# Nanobody design review: DNA-binding protein GAH_00148

Target, DNA-binding protein GAH_00148 (possibly a single domain of it): MDDLEEIRRRKLMELQAQRQKELEELARQEEMARKIQEQKKAILRVILEPEARERLTRIRLAHPEVAEAVENQLIALAQSGRLRSKISDEMLKEILRRAMPQKRETKIIRK

Starting nanobody, numbered sequentially along the chain: QVQLQESGGGVVGPGGSLRLACAFSGRTSGILLIAWFRQTPGEERDFVAAILLGNGITSYGDFVEGRFTITRDNAKNTVNLQMNFLKPEDTADYYCAALRVTRSGQLYFYWGQGTQVTVSS

Predicted starting complex, target first:
């Protein structure tokens, strides 16, 4: 019996098992992220007027990090109890104007 | 830690009405909204209606077309869905859901067990 051959076979099986565990964990993480996005979508459906919700969807396609930051701010606003009515498209544009970087000849723009 | 109990489902003819109720209990602090969803077998869940508990702002799915009204009964920790002019396509399992947001901003979504609505000719 070749002891080196048995050791190599055993290590190959261990690597395959480890890869399987890693794939299962990745799938679990993707499912959790999907559920979180569904939850955020439910909140936004209630607090945004339809045109504002559509604008945010378009922004997510072009600037996903800006969309995420704005969504979190809107959820915090709703949680604070300061929201008096649904957020209109005009109000969303103002929120985006303040949240997006702007270039000026004399100023450093922050995120 | 949030418990949801739906009631009010049943069988009704086309054009009829039903009133669903969602009683919520347990750790109710921080519940931002209560929503209704519906599902037919093999389909994705459809958004029906939601209400923000703090200020009463509501939203409805497009298919509702003014036929349903979501309301809150503050005295009983209950959210109701009044469904009028029911159509056969409204046949589904109706689920109540609660969205709780913690002080740290974490989101928790709780589901009830569902109540069946059947609209048959």
């Amino acid at each position: 019996m070749d002891d080196l051959e048995e050791i190599r076979r055993r290590k190959l099986m261990e690597l395959q098992a480890q890869r399987q565990k890693e794939l299962e964990e990745l799938a679990r993480q993707e499912e959790m992220a999907r559920k979180i996005q569904e939850q955020k979508k439910a909140i936004l459906r209630v607090i945004l007027e339809p045109e504002a919700r559509e604008r945010l969807t378009r922004i997510r396609l072009a600037h996903p990090e800006v969309a995420e930051a704005v969504e979190n701010q809107l959820i915090a606003l709703a949680q604070s109890g300061r929201l008096r009515s649904k957020i209109s498209d005009e109000m969303l544009k103002e929120i985006l104007r303040r949240a997006m970087p702007q270039k000026r000849e004399t100023k450093i723009i922050r995120k | 830690q949030v418990q949801l109990q739906e009631s009010g489902g049943g069988v009704v003819g086309p054009g009829g009405s039903l009133r669903l109720a969602c009683a919520f209990s347990g750790r109710t602090s921080g519940i931002l909204l209560i929503a209704w969803f519906r599902q037919t077998p093999g389909e994705e869940r459809d958004f029906v209606a939601a209400i923000l508990l703090g200020n009463g702002i509501t939203s409805y799915g497009d298919f509702v077309e003014g036929r349903f009204t979501i309301t809150r009964d503050n005295a009983k920790n209950t959210v109701n869905l009044q469904m009028n002019f029911l159509k056969p396509e409204d046949t589904a399992d109706y689920y109540c859901a609660a969205l709780r947001v913690t002080r740290s901003g974490q989101l928790y979504f709780y589901w009830g067990q569902g109540t069946q609505v059947t609209v048959s000719s």

All structures and binding outcomes here were computed, and none was measured.

## 1. V101Y

Applied to the starting binder, V101Y was predicted to be detrimental to binding. Val101, in CDR3, had rested against target Gln79 and hydrogen-bonded to it through the backbone. The mutant could not be placed reliably on the target, suggesting that a large aromatic ring fitted poorly here.

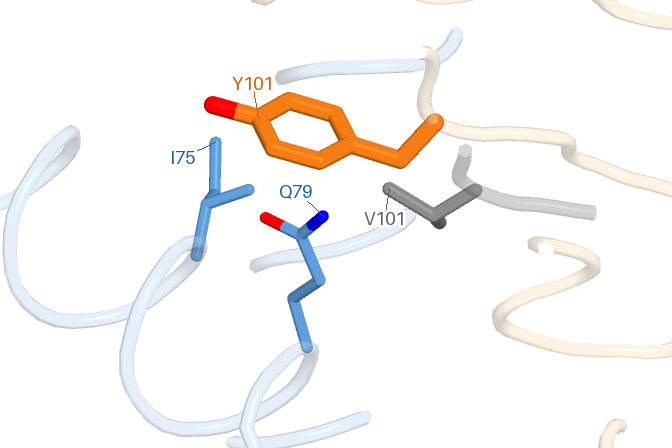
V101Y near target Ile75 and Gln79, with the old side chain gray, the new one orange and target residues blue. Dashes in these pictures mark polar contacts in a single prediction; a bond that most other predictions lack is treated as absent in the text.

## 2. L52N + R103S + G105E + F109L

This mutant's predicted affinity decreased. In CDR2, Leu52 had covered target Val46 and Ile47. In CDR3, Phe109 had met target Gln39, Arg103 had grazed Gln79, and Gly105 had no consistent partner. No dependable binding mode emerged. Putting polar asparagine against hydrophobic residues was a plausible cost, but the four replacements could not be separated.

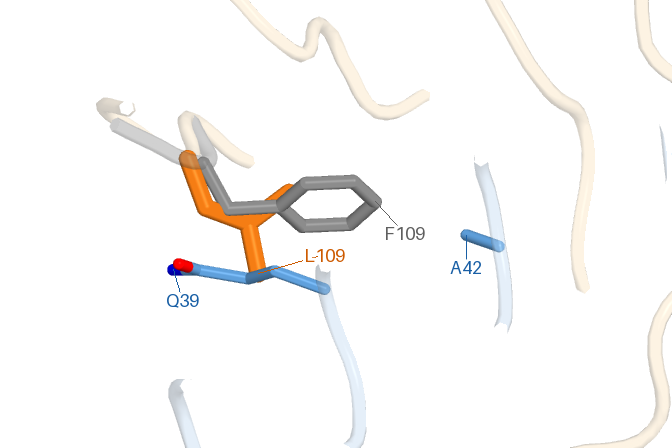
F109L near target Gln39 and Ala42, with the mutant overlaid on the earlier pose.

## 3. I57R

Compared with the running best, I57R produced looser predicted binding. Ile57, in CDR2, had lain along the target loop at Leu83, Ser85 and Lys86. The mutant's position was uncertain. Arginine may have been unsuitable because it brought positive charge to a loop already carrying Arg84 and Lys86.

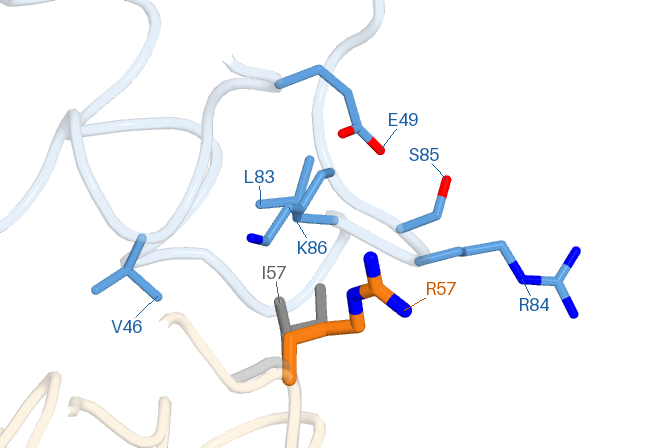
I57R near target Val46 and Leu83 to Lys86, with the mutant overlaid on the earlier pose.

## 4. T102Y

T102Y was predicted to benefit binding, and the mutant became the running best. Thr102, in CDR3, had made a backbone hydrogen bond to target Gln79. Tyrosine only brushed that residue, and binder Val101 lost its own backbone bond to it. These contacts did not explain the gain.

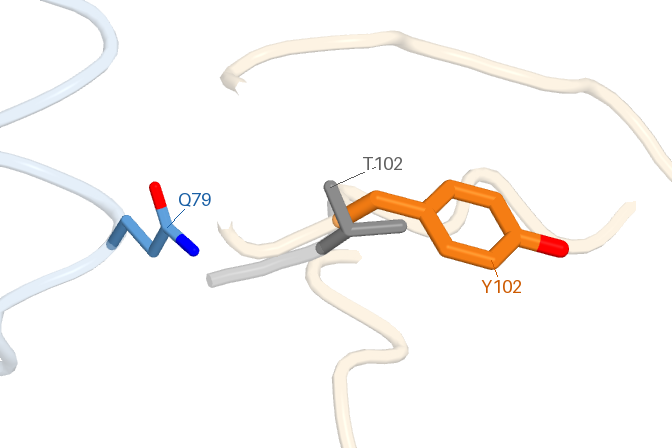
T102Y beside target Gln79.

## 5. L33F + L52P + I57R + V101G

Modelled affinity fell sharply for this mutant. Leu33, in CDR1, had contacted target Ile43, while Leu52 had met Val46, Ile57 both Val46 and the Leu83 loop, and Val101 Gln79. The complex no longer had a well-defined arrangement. I57R had already been unfavorable alone, and proline may have distorted CDR2, but no single cause was isolated.

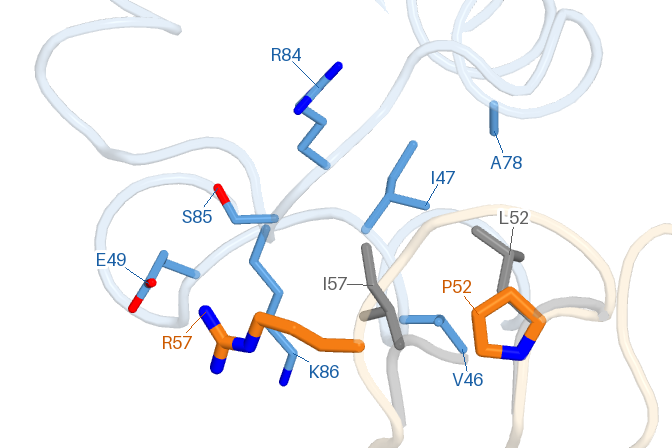
I57R and L52P near target Val46, Ile47 and Arg84 to Lys86, with the mutant overlaid on the earlier pose.

## 6. F109Y

Relative to the running best, F109Y gave looser predicted binding. Phe109 had leaned on target Gln39 and Ala42, whereas tyrosine kept only Ala42. In this setting, the added hydroxyl apparently found no partner to make up for the lost contact.

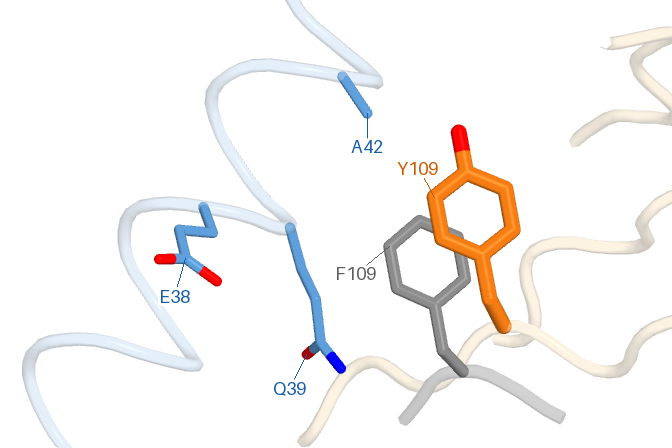
F109Y near target Glu38, Gln39 and Ala42.

## 7. L32S + I57Q + S59D + V101L

Together, these replacements were predicted to be strongly detrimental. Leu32, in CDR1, had contacted target Ile43 and Ala78. Ser59, in CDR2, had touched Val46 and hydrogen-bonded to the backbone of target Arg45. Ile57 and Val101 had met the target as in mutant 5. No reliable complex was obtained. Making two hydrophobic contact residues polar and charging a third position could have been costly, though the individual effects were unresolved.

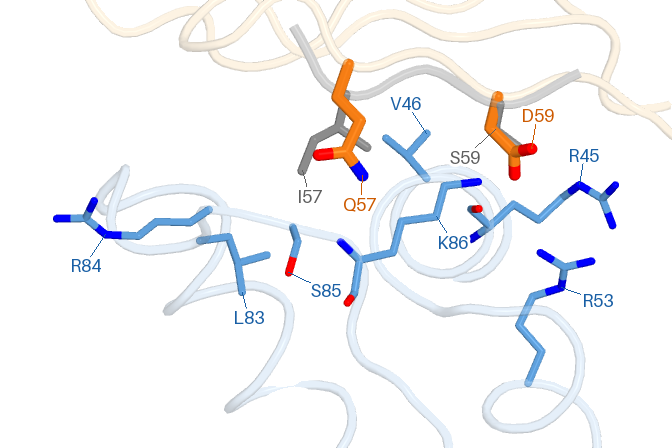
I57Q and S59D near target Arg45, Val46 and Leu83 to Lys86.

## 8. A97S

The A97S mutant's predicted affinity dropped steeply. Ala97, at the base of CDR3, had no persistent contact with the target, yet serine left the binder without a credible docking position. The contacts offered no explanation, and an effect on the support of CDR3 was only a possibility.

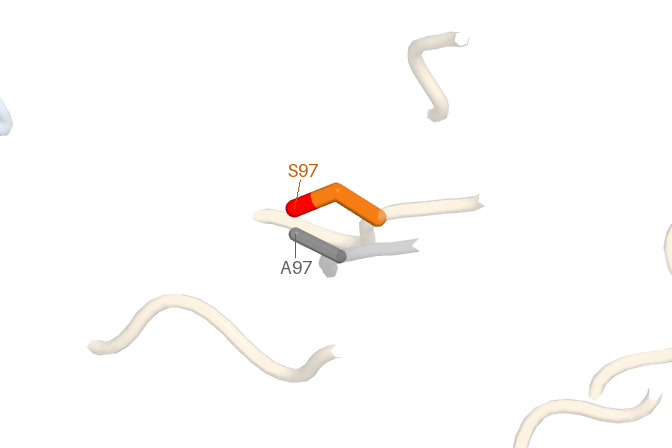
A97S, with no target residue close enough to be drawn.

## 9. L32W + A50P + L99I + L107P

This combination produced looser modelled binding than the running best. Trp32 kept leucine's contacts with target Ile43 and Ala78, added Ile75 and Gln79, and hydrogen-bonded to Gln79. Pro50, in CDR2, met Val46 more fully than alanine had. In CDR3, Ile99 kept target Ile43 but lost Gln39, while Pro107 kept Gln39 and Lys40 and traded Ile43 for Ile36.

Elsewhere, binder Glu44 gained a salt bridge to target Arg34, and Ser59 left target Val46. Val101 exchanged its packing against Gln79 for a backbone bond to it and contact with Ile75. The new contacts did not amount to a better design, perhaps because two prolines constrained the loops.

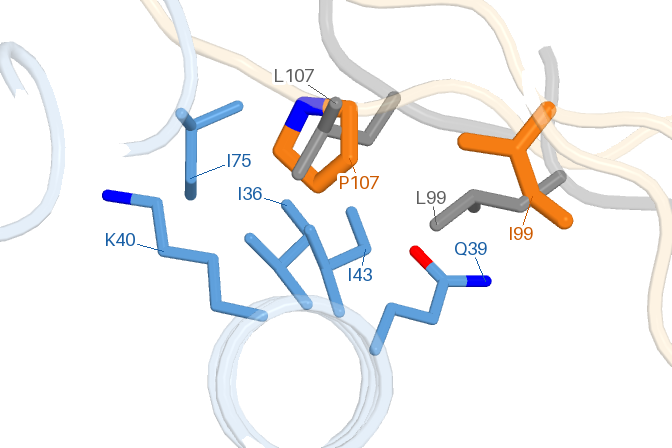
L107P and L99I near target Ile36, Gln39, Lys40, Ile43 and Ile75.

## 10. L99G

Applied alone, L99G was predicted to be detrimental to binding. Leu99 had bridged target Gln39 and Ile43, and the mutant's placement was unreliable. Removing the side chain probably left a gap that the surrounding residues, as they then stood, could not compensate for.

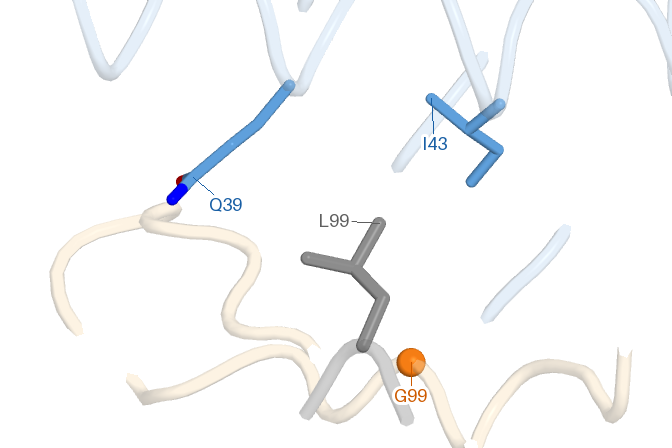
L99G near target Gln39 and Ile43.

## 11. I57L

The I57L mutant's predicted affinity increased, making it the running best, with T102Y retained. Leucine kept the contacts with target Leu83, Ser85 and Lys86 and gave up Val46. Since size and hydrophobicity were preserved, its different branching may have suited the loop better.

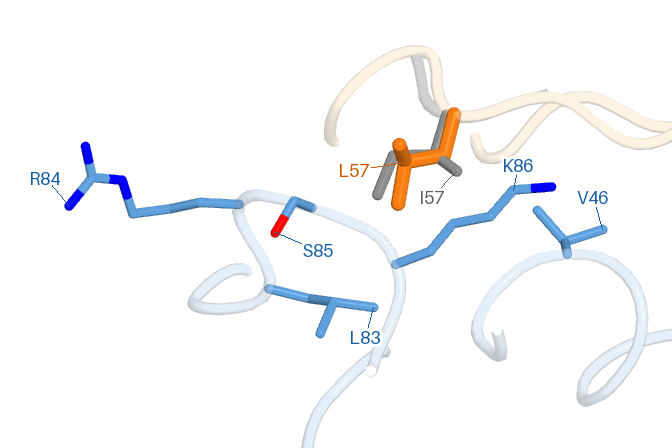
I57L near target Val46 and Leu83 to Lys86.

## 12. A97S

Compared with the new running best, A97S produced much looser predicted binding. Ala97 again had no stable target partner, and the mutant again could not be positioned with confidence. The repeat supported a preference for alanine, although the contacts still did not say why.

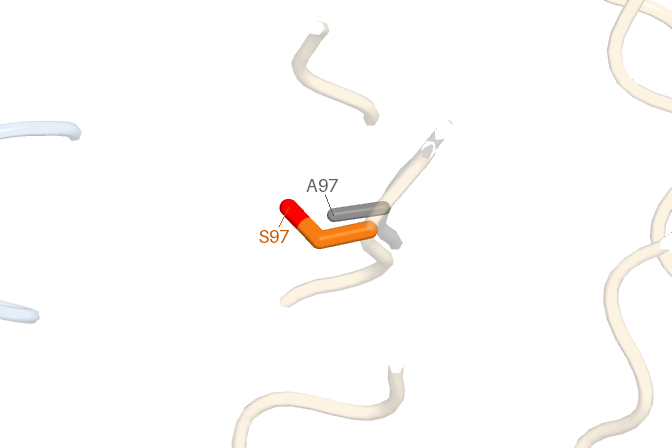
A97S, with no target residue within drawing range.

## 13. F109Y

On this background, F109Y was predicted to be roughly neutral for binding, and it was not carried forward. Tyrosine kept target Gln39 and gained a hydrogen bond to its backbone, but lost Ala42. Binder Leu32 picked up target Gln79 and framework Phe47 picked up Ala42, while Leu107 lost Ile43. These changes seemed to cancel, and the contrast with mutant 6 suggested that tyrosine's effect depended on context.

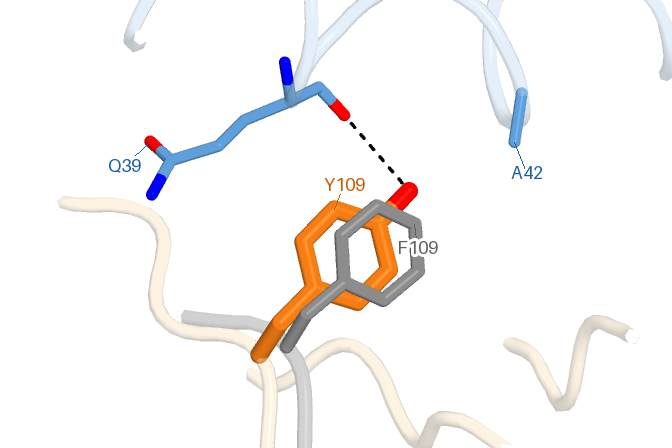
F109Y beside target Gln39 and Ala42.

## 14. L57Y

The L57Y mutant's computed affinity decreased greatly. Tyrosine kept target Ser85 and Lys86 and formed hydrogen bonds to the backbones of Arg84 and Ser85. However, it lost Leu83, and binder Leu107 lost target Lys40. A snug aliphatic fit against this loop appeared to matter more than extra hydrogen bonds.

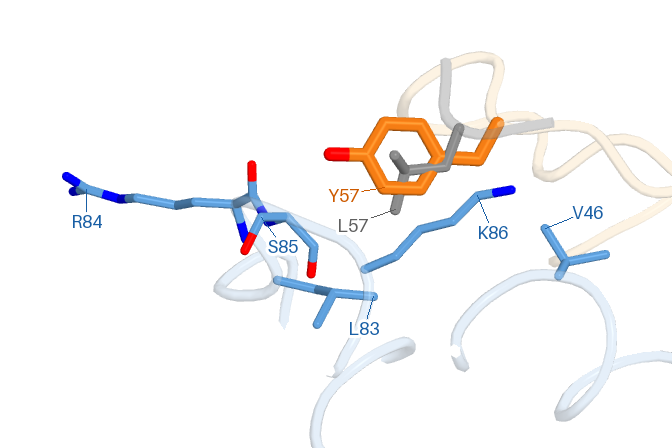
L57Y near target Val46 and Leu83 to Lys86.

## 15. L57V + V101I + Y102F + L107R

This set gave looser predicted binding than the running best. Val57 kept target Ser85 and Lys86 but no longer reached Leu83. Ile101 and Phe102 met Gln79 much as their predecessors had. Arg107 kept target Gln39 and added a backbone hydrogen bond to it, but lost Lys40 and Ile43. Binder Ser59 also lost its packing against target Arg45. Reduced hydrophobic contact was a reasonable explanation, without singling out one replacement.

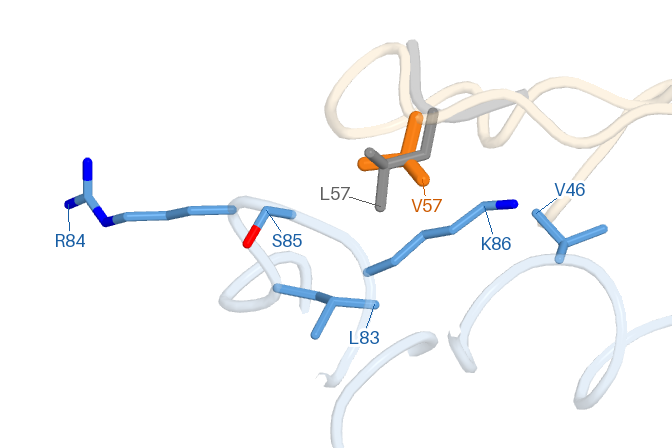
L57V near target Val46 and Leu83 to Lys86.

## 16. L33F + L99G + V101A + F109Y

This combination was predicted to be strongly beneficial and became the running best, retaining T102Y and I57L. The binder shifted on the target. Phe33 kept target Ile43 and added Gln39, which Gly99 now only skimmed, and Ala101 still met Gln79. Tyr109 kept Gln39 and exchanged Ala42 for Ile36 and Lys40. Framework Phe37 reached target Glu38 and Gln39, and Leu32 gained Gln79, while Leu107 left Gln39, Lys40 and Ile43.

Neither L99G nor F109Y had helped alone. Smaller residues at 99 and 101 may have let the aromatic rings settle against the target helix, but the credit belonged to the set.

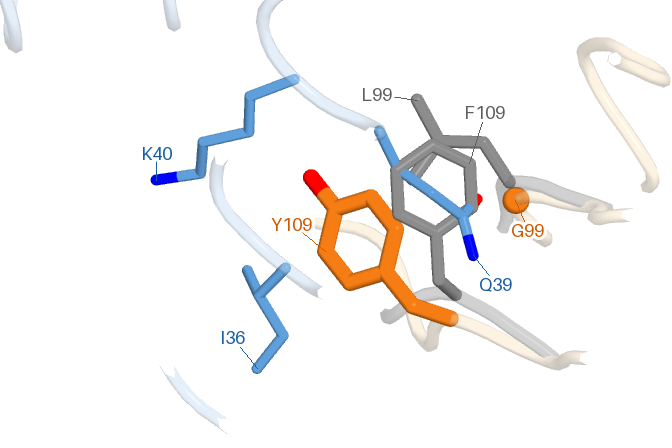
F109Y and L99G near target Ile36, Gln39 and Lys40, with the old binder overlaid on the new pose.

## 17. R103L

Predicted affinity fell sharply with R103L. Arg103 had made a backbone hydrogen bond to target Gln79, which leucine barely reached. Binder Phe33 lost target Gln39, and Phe37 lost both Glu38 and Gln39. Leu107 regained Ile43 and Tyr109 bonded to the Gln39 backbone, but evidently neither compensated. Arginine may have supported the CDR3 shape needed for the shifted pose.

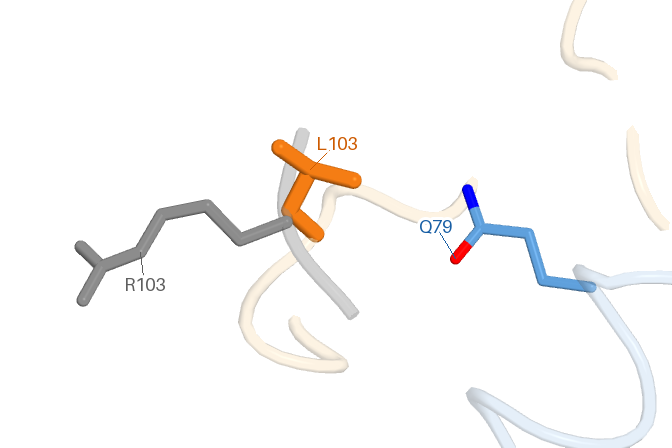
R103L beside target Gln79.

## 18. N55Y

N55Y produced predicted binding about equivalent to that of the running best and was not kept. Asn55, in CDR2, had hydrogen-bonded to the backbone of target Leu83. Tyrosine instead lay along Arg82, Leu83 and Arg84 and hydrogen-bonded to Arg84. Binder Leu57 also reached Arg84, and binder Arg45 formed a salt bridge with target Glu38. The broader contact apparently did little more than replace the original bond.

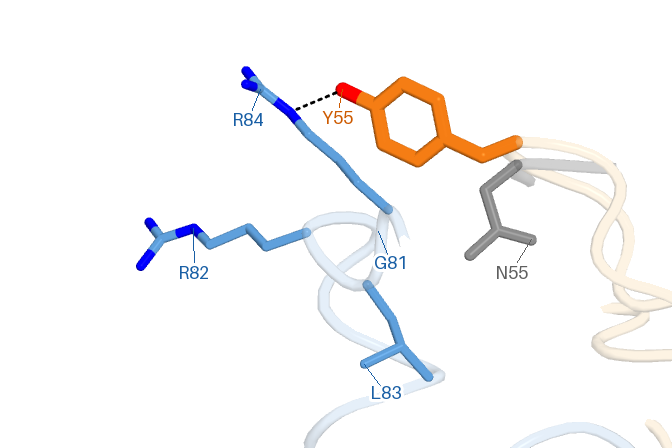
N55Y near target Gly81, Arg82, Leu83 and Arg84.

## 19. S59Y

S59Y was predicted to be highly detrimental to binding. Ser59 had nestled against target Arg45 and Val46, hydrogen-bonding to the Arg45 backbone. With tyrosine, no trustworthy pose was found, probably because the ring was too large for so close an approach.

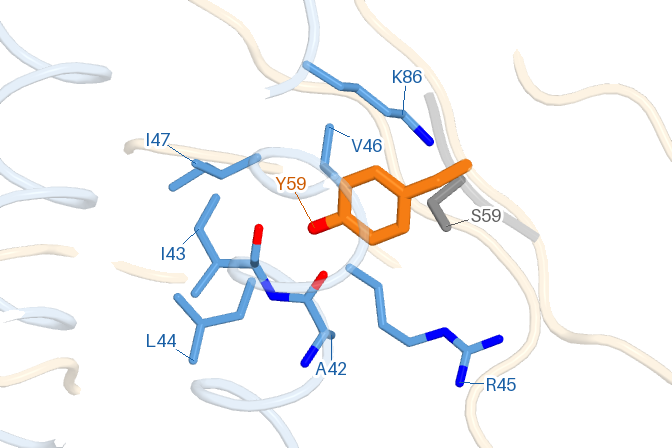
S59Y near target Ala42 to Ile47 and Lys86, with the mutant overlaid on the earlier pose.

## The best design and what the target wants

Mutant 16 was the best overall, carrying L33F + I57L + L99G + V101A + T102Y + F109Y. Its interface was modelled with confidence, and its predicted binding was far better than the starting design's.

Final sequence: QVQLQESGGGVVGPGGSLRLACAFSGRTSGILFIAWFRQTPGEERDFVAAILLGNGLTSYGDFVEGRFTITRDNAKNTVNLQMNFLKPEDTADYYCAAGRAYRSGQLYYYWGQGTQVTVSS

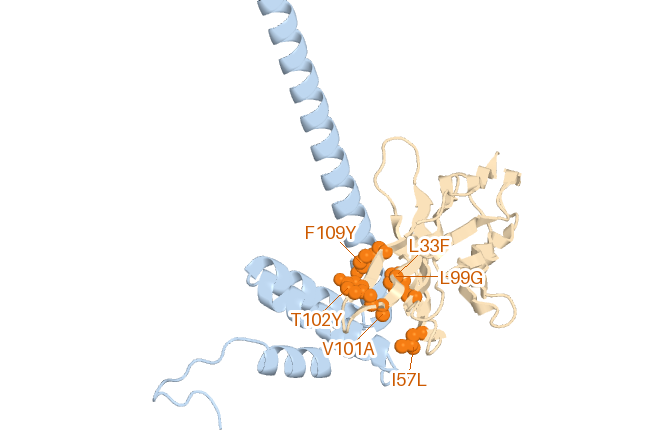
The final complex, with the target pale blue, the binder pale orange and side chains that differ from the start as orange spheres.

Along the target helix from Lys35 to Val46, the predictions favored aromatic and aliphatic cover. Binder Phe33, Phe37, Tyr109 and Trp111 gathered around target Gln39, while Leu32, Phe33 and Leu52 covered Ile43 and Phe47 met Ala42 and Arg45. Gly99 and Ala101 were favored as a package with Phe33 and Tyr109. Binder Arg45 remained close to the like-charged target Lys35, a possible liability.

At target Arg45 and Val46, the predictions favored small, polar Ser59 over tyrosine. Against the target loop from Leu83 to Lys86, leucine was the best residue tried at binder position 57, next to a backbone hydrogen bond from Thr58 to Lys86. Position 55 accepted asparagine or tyrosine. Target Gln79 was held by backbone bonds from binder Arg103 and Gly105, with Leu107 on nearby Ile75. Tyr102 and Ala97 were also preferred, for reasons their contacts did not establish.

The predictions argued against arginine or tyrosine at binder position 57, tyrosine at 59 or 101, serine at 97, leucine at 103, and glycine at 99 on its own. Overall, they favored side chains whose shapes fitted together, and extra hydrogen bonds were no guarantee of improvement.